Antibody Fv variants against Neisseria meningitidis NMB1653

Target, the UPF0237 protein NMB1653 from serogroup B: MNNSVITVIGKDRVGIVYDVSKILAENQINILNISQQLMDDFFTMIILVDTSKCSKSRQEVLDLFAEESKKLALDIRMQNEEIFQAMHRI

Starting Fv: VH: QVQLVQSGAEVKKPGASVKVSCKAFGYTFTSYLIHWVRQAPGQGLEWVGWIDPDNGETNYAQKFQGRVTMTRDTSISTAYMELSRLRSDDTAVYYCARSPRYLLTFDIWGQGTMVTVSS VL: DIQMTQSPSSVSASVGDRVTIACRASESGIFLANWYQQRPGKAPQLLIYATNILSSGVPSRFSGSGSGTDFTLTINSLQPEDFATYYCQQSFGTSVTFGGGTKLEIK

Predicted complex (target, then binder):
Amino acid sequence: MNNSVITVIGKDRVGIVYDVSKILAENQINILNISQQLMDDFFTMIILVDTSKCSKSRQEVLDLFAEESKKLALDIRMQNEEIFQAMHRI
Amino acid sequence: QVQLVQSGAEVKKPGASVKVSCKAFGYTFTSYLIHWVRQAPGQGLEWVGWIDPDNGETNYAQKFQGRVTMTRDTSISTAYMELSRLRSDDTAVYYCARSPRYLLTFDIWGQGTMVTVSS
Amino acid sequence: DIQMTQSPSSVSASVGDRVTIACRASESGIFLANWYQQRPGKAPQLLIYATNILSSGVPSRFSGSGSGTDFTLTINSLQPEDFATYYCQQSFGTSVTFGGGTKLEIK
Repeated sequence: MNNSVITVIGKDRVGIVYDVSKILAENQINILNISQQLMDDFFTMIILVDTSKCSKSRQEVLDLFAEESKKLALDIRMQNEEIFQAMHRI
Repeated sequence: QVQLVQSGAEVKKPGASVKVSCKAFGYTFTSYLIHWVRQAPGQGLEWVGWIDPDNGETNYAQKFQGRVTMTRDTSISTAYMELSRLRSDDTAVYYCARSPRYLLTFDIWGQGTMVTVSS
Repeated sequence: DIQMTQSPSSVSASVGDRVTIACRASESGIFLANWYQQRPGKAPQLLIYATNILSSGVPSRFSGSGSGTDFTLTINSLQPEDFATYYCQQSFGTSVTFGGGTKLEIK
């Protein structure tokens, strides 16, 4: 099981979570947990995922997220596990 | 407290129209979608559509296209659903419910409005 | 439009039982499910959103799971107040669909 953290930031709009979950499901990236917050019209979300069944390399996933970010007007990033470990310490 | 309060029961004849109101309390009305969901006696939940109170954008279930109009008045934090050309199978409790835009989950519901359509 | 099939349509169970309710989408275009409880004569209430996240104030005996087209709601150690009808709900793009409901009757 390869756990990774995905962050999503953007302006609030209808269907953000549907759009992101569609990308993840189509690439066999399993959602383990979601935490989201709306601050005024800014949407933020942290997604814990399991990438063990994803056939794409890490770089291919990063490139995919960069492309999908442009299409969806979101900032979708896969974070380093070291960042997740640092956040847990706090 | 956050709540949605709906207008009272309506009795209508076939062919008429009904307009149900939904007033929001305790939150920023323009920050959440308002959905309408109906439930015929003894039946399940059926989604009618949503309105975005901030800009007036709407999205209707295909079954109701052409018969439903959703509007809002932001000065009084109130959403409206009007259903025209009523028929007996429109008899139902009509609920309003809010959701965030980013995820369509109905965390607050109105008490419901019974609409009865009969000859 | 995408159809949601809930099963069973009704179930009888005793206090303390474990009950599982299933919800299946007709197509794979639905990725998350929400669950609602409706007590007789009342409006529905949100139990679970995003497949497995409990809404605020919902007891931990409720849980959700699922992926693809198949989703489940589980009630561990059924309580008398759990007598109600349960609905799954999914969104696809910007539209919403409900399952047909499951009536839970306590023996």

The site on the target comprised a loop (D12 to G15), the following helix (I16 to A25), strand residues including N33, I34, Q36, L38 and F43, and D41 in another loop. Binder residues are marked HC (heavy chain) or LC (light chain), unmarked residues are the target's, and numbering is sequential along each chain. The structures, and every verdict on whether binding rose, fell or held, were computed rather than measured. Each round started from the parent, the best design up to that point.

Round 1 combined HC L103M in CDR-H3 with LC G29S and LC F31V in CDR-L1. HC L103 had rested on V17, LC G29 had grazed Y18, and LC F31 had covered S21, K22 and A25. Per the model, the set probably enhanced recognition, and it became the parent. The methionine and serine kept their predecessors' contacts, while the valine reached only S21 and A25. A flexible methionine or compact valine may have suited the helix better, but no substitution was isolated.

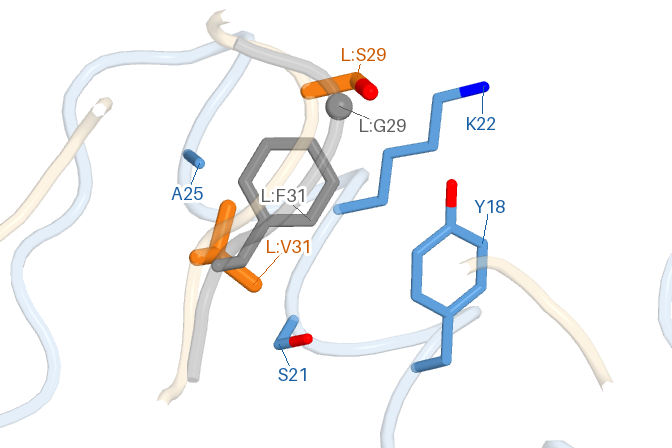
LC F31V and LC G29S beside Y18, S21, K22 and A25, with old side chains gray, new ones orange and target residues blue. Here and below, any dashes link polar atoms that lie close in one sampled model; the discussion ignores those that don't recur across predictions.

Round 2 paired HC R101Y with LC S29L. The CDR-H3 arginine had lain along D12, R13 and V14, with a salt bridge to D12 and a backbone hydrogen bond to G15; the serine had brushed Y18. Compared with the parent, the variant showed a loss of predicted affinity. It docked differently, with the tyrosine hydrogen bonding to Q37 and R89 and the leucine just reaching R77. Losing the salt bridge may have released the target loop.

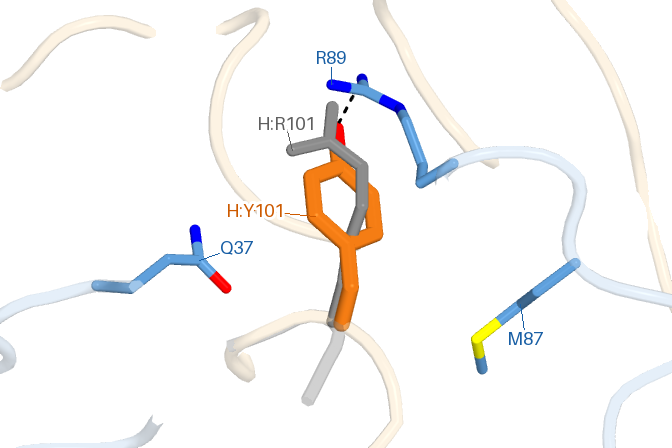
HC R101Y with Q37, M87 and R89, the binders superposed.

Round 3 concerned HC R101N, HC M103V and the framework substitution LC Y49Q. The old residues had, respectively, gripped the D12 loop, leaned on V17 and skimmed Q36. The combination badly hurt predicted binding. No reliable pose emerged, so contacts could not explain the result, though neutral asparagine could not have kept the salt bridge.

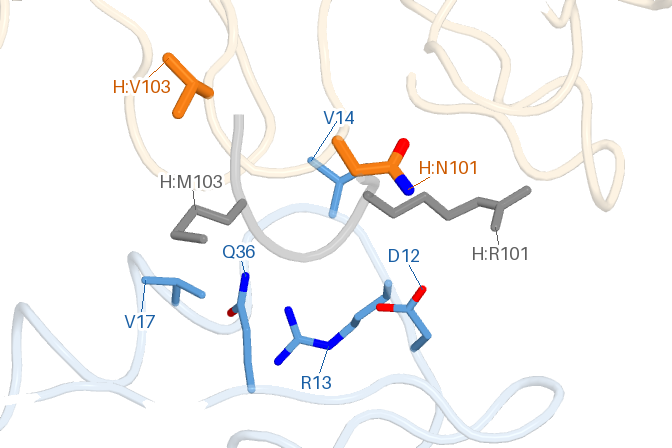
HC R101N and HC M103V with D12, R13, V14, V17 and Q36.

Round 4 made HC R101D, HC Y102S and LC T94M. Beside the arginine's bridge to D12, HC Y102 had nestled against I16, Q36 and F43, its backbone bonded to that of V17, while LC T94 in CDR-L3 had touched V14. Per the model, these probably impaired recognition severely, and the Fv could not be placed with confidence. An acid facing D12 and the missing aromatic ring were both plausible causes.

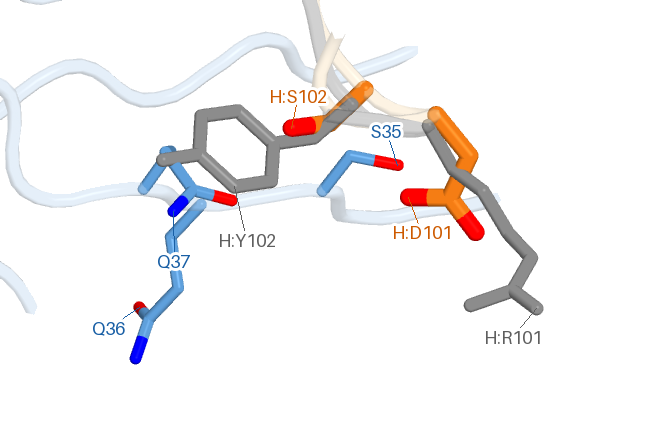
HC Y102S and HC R101D with S35, Q36 and Q37, the binders superposed.

Round 5 introduced HC L33M in CDR-H1, HC R101P and LC S29Y, replacing residues that had met V14, the D12 loop and, faintly, Y18. Against the parent, computed affinity dropped steeply, with no dependable pose. Proline removes the charge and restricts the backbone, which may have disturbed CDR-H3, although the other substitutions could have contributed.

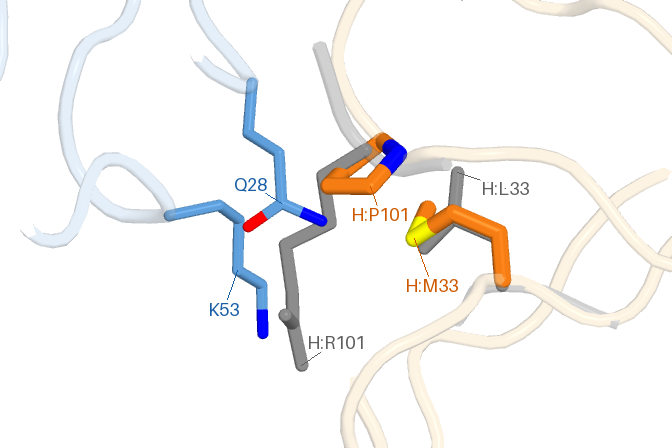
HC R101P and HC L33M with Q28 and K53, the binders superposed.

Round 6 turned to HC F106L, LC S29G and LC F92D. HC F106 in CDR-H3 had made no lasting target contact, LC S29 had grazed Y18, and LC F92 in CDR-L3 had pressed against it. Together they hurt modelled binding. None of the new residues held the target steadily, and LC T94 left V14, though HC Y102 and HC M103 gained contacts. The cost may have been indirect, perhaps through altered support for the CDR loops.

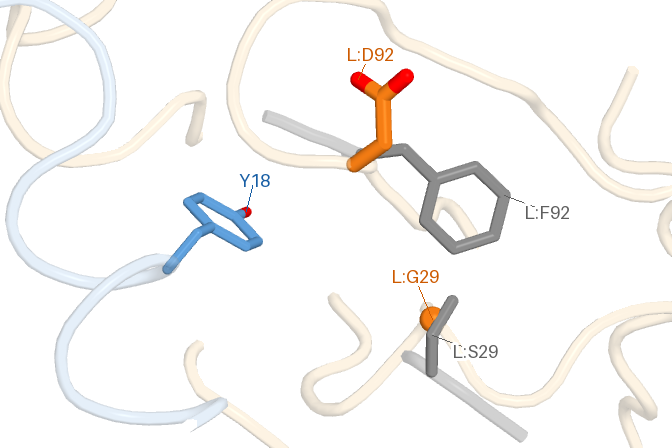
LC S29G and LC F92D with Y18.

Round 7 joined HC M103L to LC N52F in CDR-L2. The methionine had sat against V17, and the asparagine had only just reached target L32. Per the model, the pair probably impaired recognition. The leucine still met V17 and the phenylalanine skimmed I31 and L32; elsewhere HC Y102 gained L38 and LC L32 lost S21. These small shifts did not reveal which substitution was responsible.

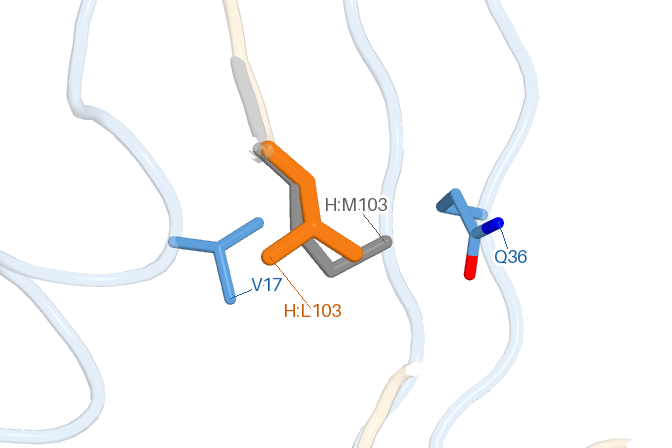
HC M103L with V17 and Q36.

Round 8 tested LC F92D alone, removing a ring that had lain against Y18. Relative to the parent, predicted affinity was about unchanged, and the parent stayed. The aspartate scarcely reached Y18 and LC T94 lost V14, but HC M103 picked up Y18 and HC Y102 added V17 and L38, perhaps in compensation. This pointed to HC F106L or LC S29G as the likelier cost in round 6.

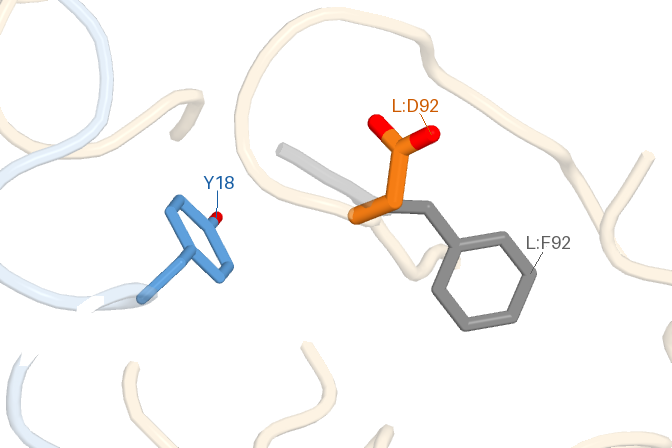
LC F92D with Y18.

Round 9 took up HC Y102K and LC F92L. The tyrosine had contacted I16, V17, Q36 and F43, and the phenylalanine Y18. The pair greatly hurt predicted binding. Both new residues nevertheless kept those partners, and HC D54 came close to the like-charged D41. Since LC F92 had proved dispensable, the likeliest problem was a charged lysine replacing a ring beside the nonpolar I16 and F43.

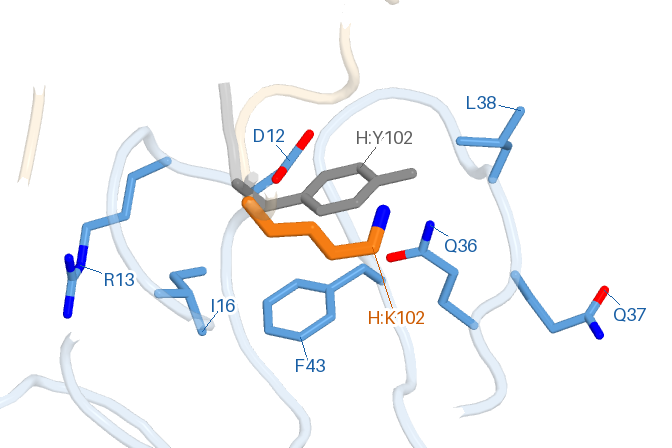
HC Y102K with target residues including I16, Q36, L38 and F43.

Round 10 made only HC R101W, replacing the arginine that spanned D12 to V14. Per the model, this probably impaired recognition severely, leaving no trustworthy pose. This substitution isolated the arginine's importance and suggested that bulk could not stand in for a flexible, positive partner to D12.

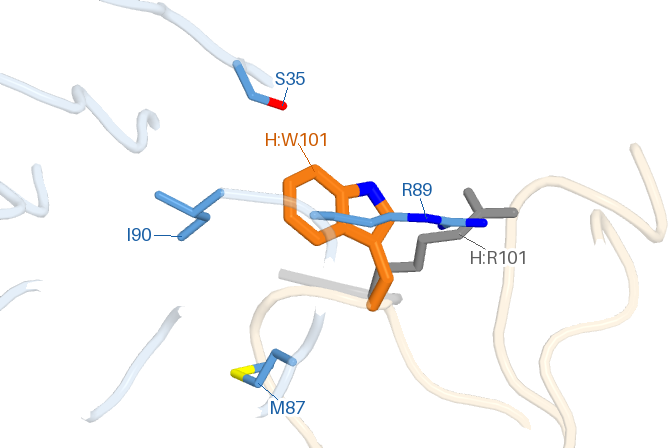
HC R101W with S35, M87, R89 and I90, the binders superposed.

Round 11 combined LC A33P, LC S91M and LC F92D. The alanine had lacked a stable target contact, the serine had brushed Y18, and the phenylalanine had rested on it. Compared with the parent, the variant showed a large loss of computed affinity. The methionine settled against Y18, but CDR-L1 contacts shifted: LC V31 lost S21 and A25, while LC S29 met A25 and LC I30 met K22. Proline strain or crowding by methionine may have displaced that loop.

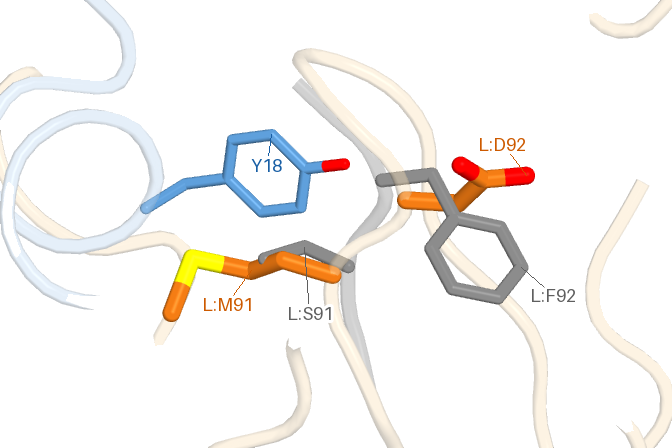
LC S91M and LC F92D with Y18.

Round 12 involved HC D54K in CDR-H2 and LC I53K in CDR-L2. The aspartate had had no steady target partner, and the isoleucine had leaned on I34. The pair helped predicted binding and was carried forward. LC K53 still lay against I34 and added hydrogen bonds to N33 and the I34 backbone, while LC A50 also reached I34. Lysine's long stem and polar tip seemed to suit this strand. HC K54 made no persistent contact but may have relieved repulsion near D41, so either substitution could have mattered.

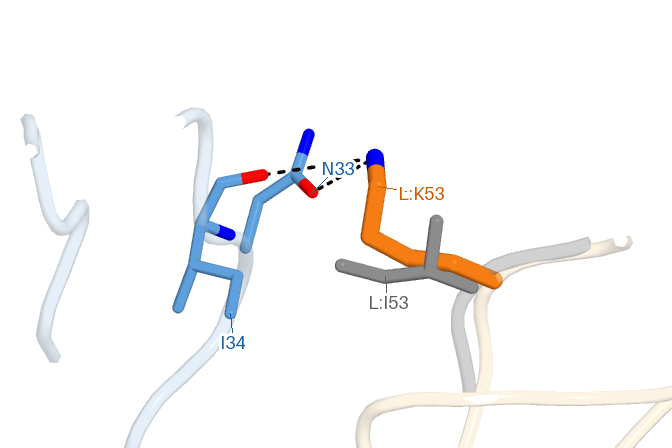
LC I53K with N33 and I34.

Round 13 applied LC F92D to the new parent, again removing the ring from Y18. Per the model, it probably enhanced recognition slightly, and it was kept. The aspartate only grazed Y18, but HC L104 now lay against that residue and made a backbone hydrogen bond to it, and HC K54 formed a salt bridge with D41. LC A50 lost I34 and LC T94 lost V14. The small benefit, absent in round 8, apparently depended on one or both new lysines.

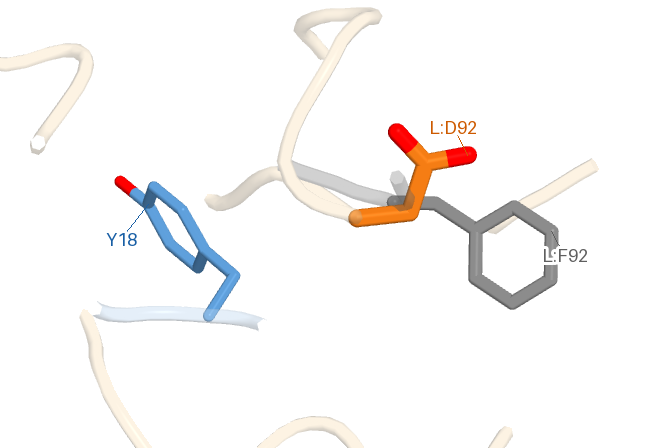
LC F92D beside Y18.

Round 14 paired HC K54E with HC Y102S. The lysine had bridged to D41, and the tyrosine had fitted against I16, V17, Q36 and F43. Against the parent, the variant lost predicted affinity. The glutamate found no steady partner, and LC K53 lost its bond to N33. The serine made backbone bonds to I16 and V17 and still touched I16 and F43, but not Q36. The broken salt bridge, the smaller side chain or both probably accounted for the loss.

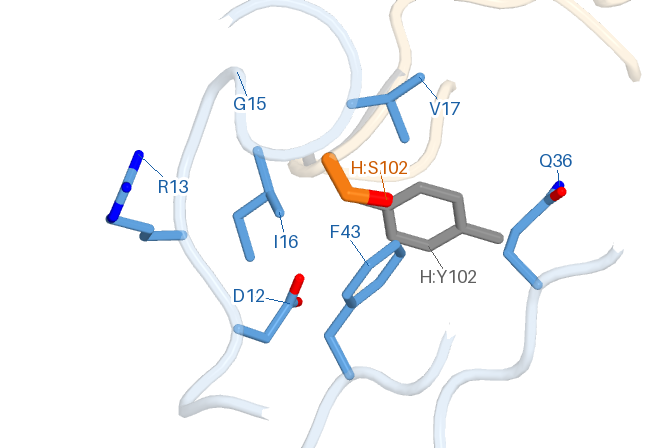
HC Y102S with target residues including I16, V17, Q36 and F43.

The best design came from round 13 and carried HC D54K, HC L103M, LC G29S, LC F31V, LC I53K and LC F92D. Its predicted binding ranked far above that of the start, and its interface was confidently modelled.

Final Fv: VH: QVQLVQSGAEVKKPGASVKVSCKAFGYTFTSYLIHWVRQAPGQGLEWVGWIDPKNGETNYAQKFQGRVTMTRDTSISTAYMELSRLRSDDTAVYYCARSPRYMLTFDIWGQGTMVTVSS VL: DIQMTQSPSSVSASVGDRVTIACRASESSIVLANWYQQRPGKAPQLLIYATNKLSSGVPSRFSGSGSGTDFTLTINSLQPEDFATYYCQQSDGTSVTFGGGTKLEIK

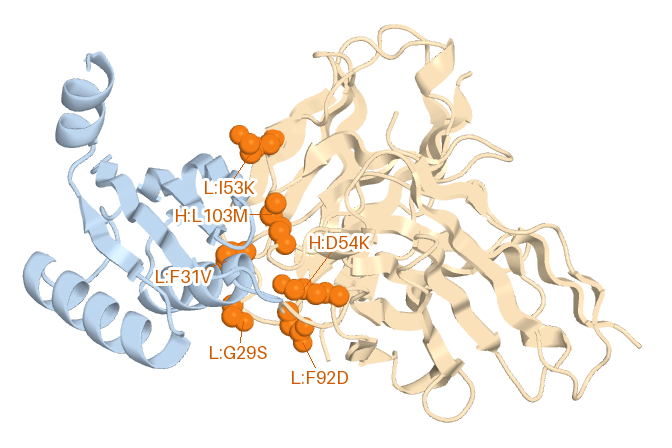
The whole final complex, with the target pale blue, the binder pale orange and side chains that differ from the start as orange spheres.

The predictions favored an interface centered on CDR-H3: arginine at HC 101 for D12, tyrosine at HC 102 against I16, Q36 and F43, and the nonpolar HC M103 and HC L104 over V17 and Y18. HC L33 and HC W50 covered V14, while the compact LC S29 and LC V31 lay along the helix. Lysines were favored as a pair, at HC 54 facing D41 and at LC 53 facing N33 and I34, and LC 92 needed no ring. The predictions argued most clearly against replacing HC R101. On evidence from combined substitutions only, they also disfavored lysine or serine at HC 102, an acid at HC 54, and LC A33P together with LC S91M.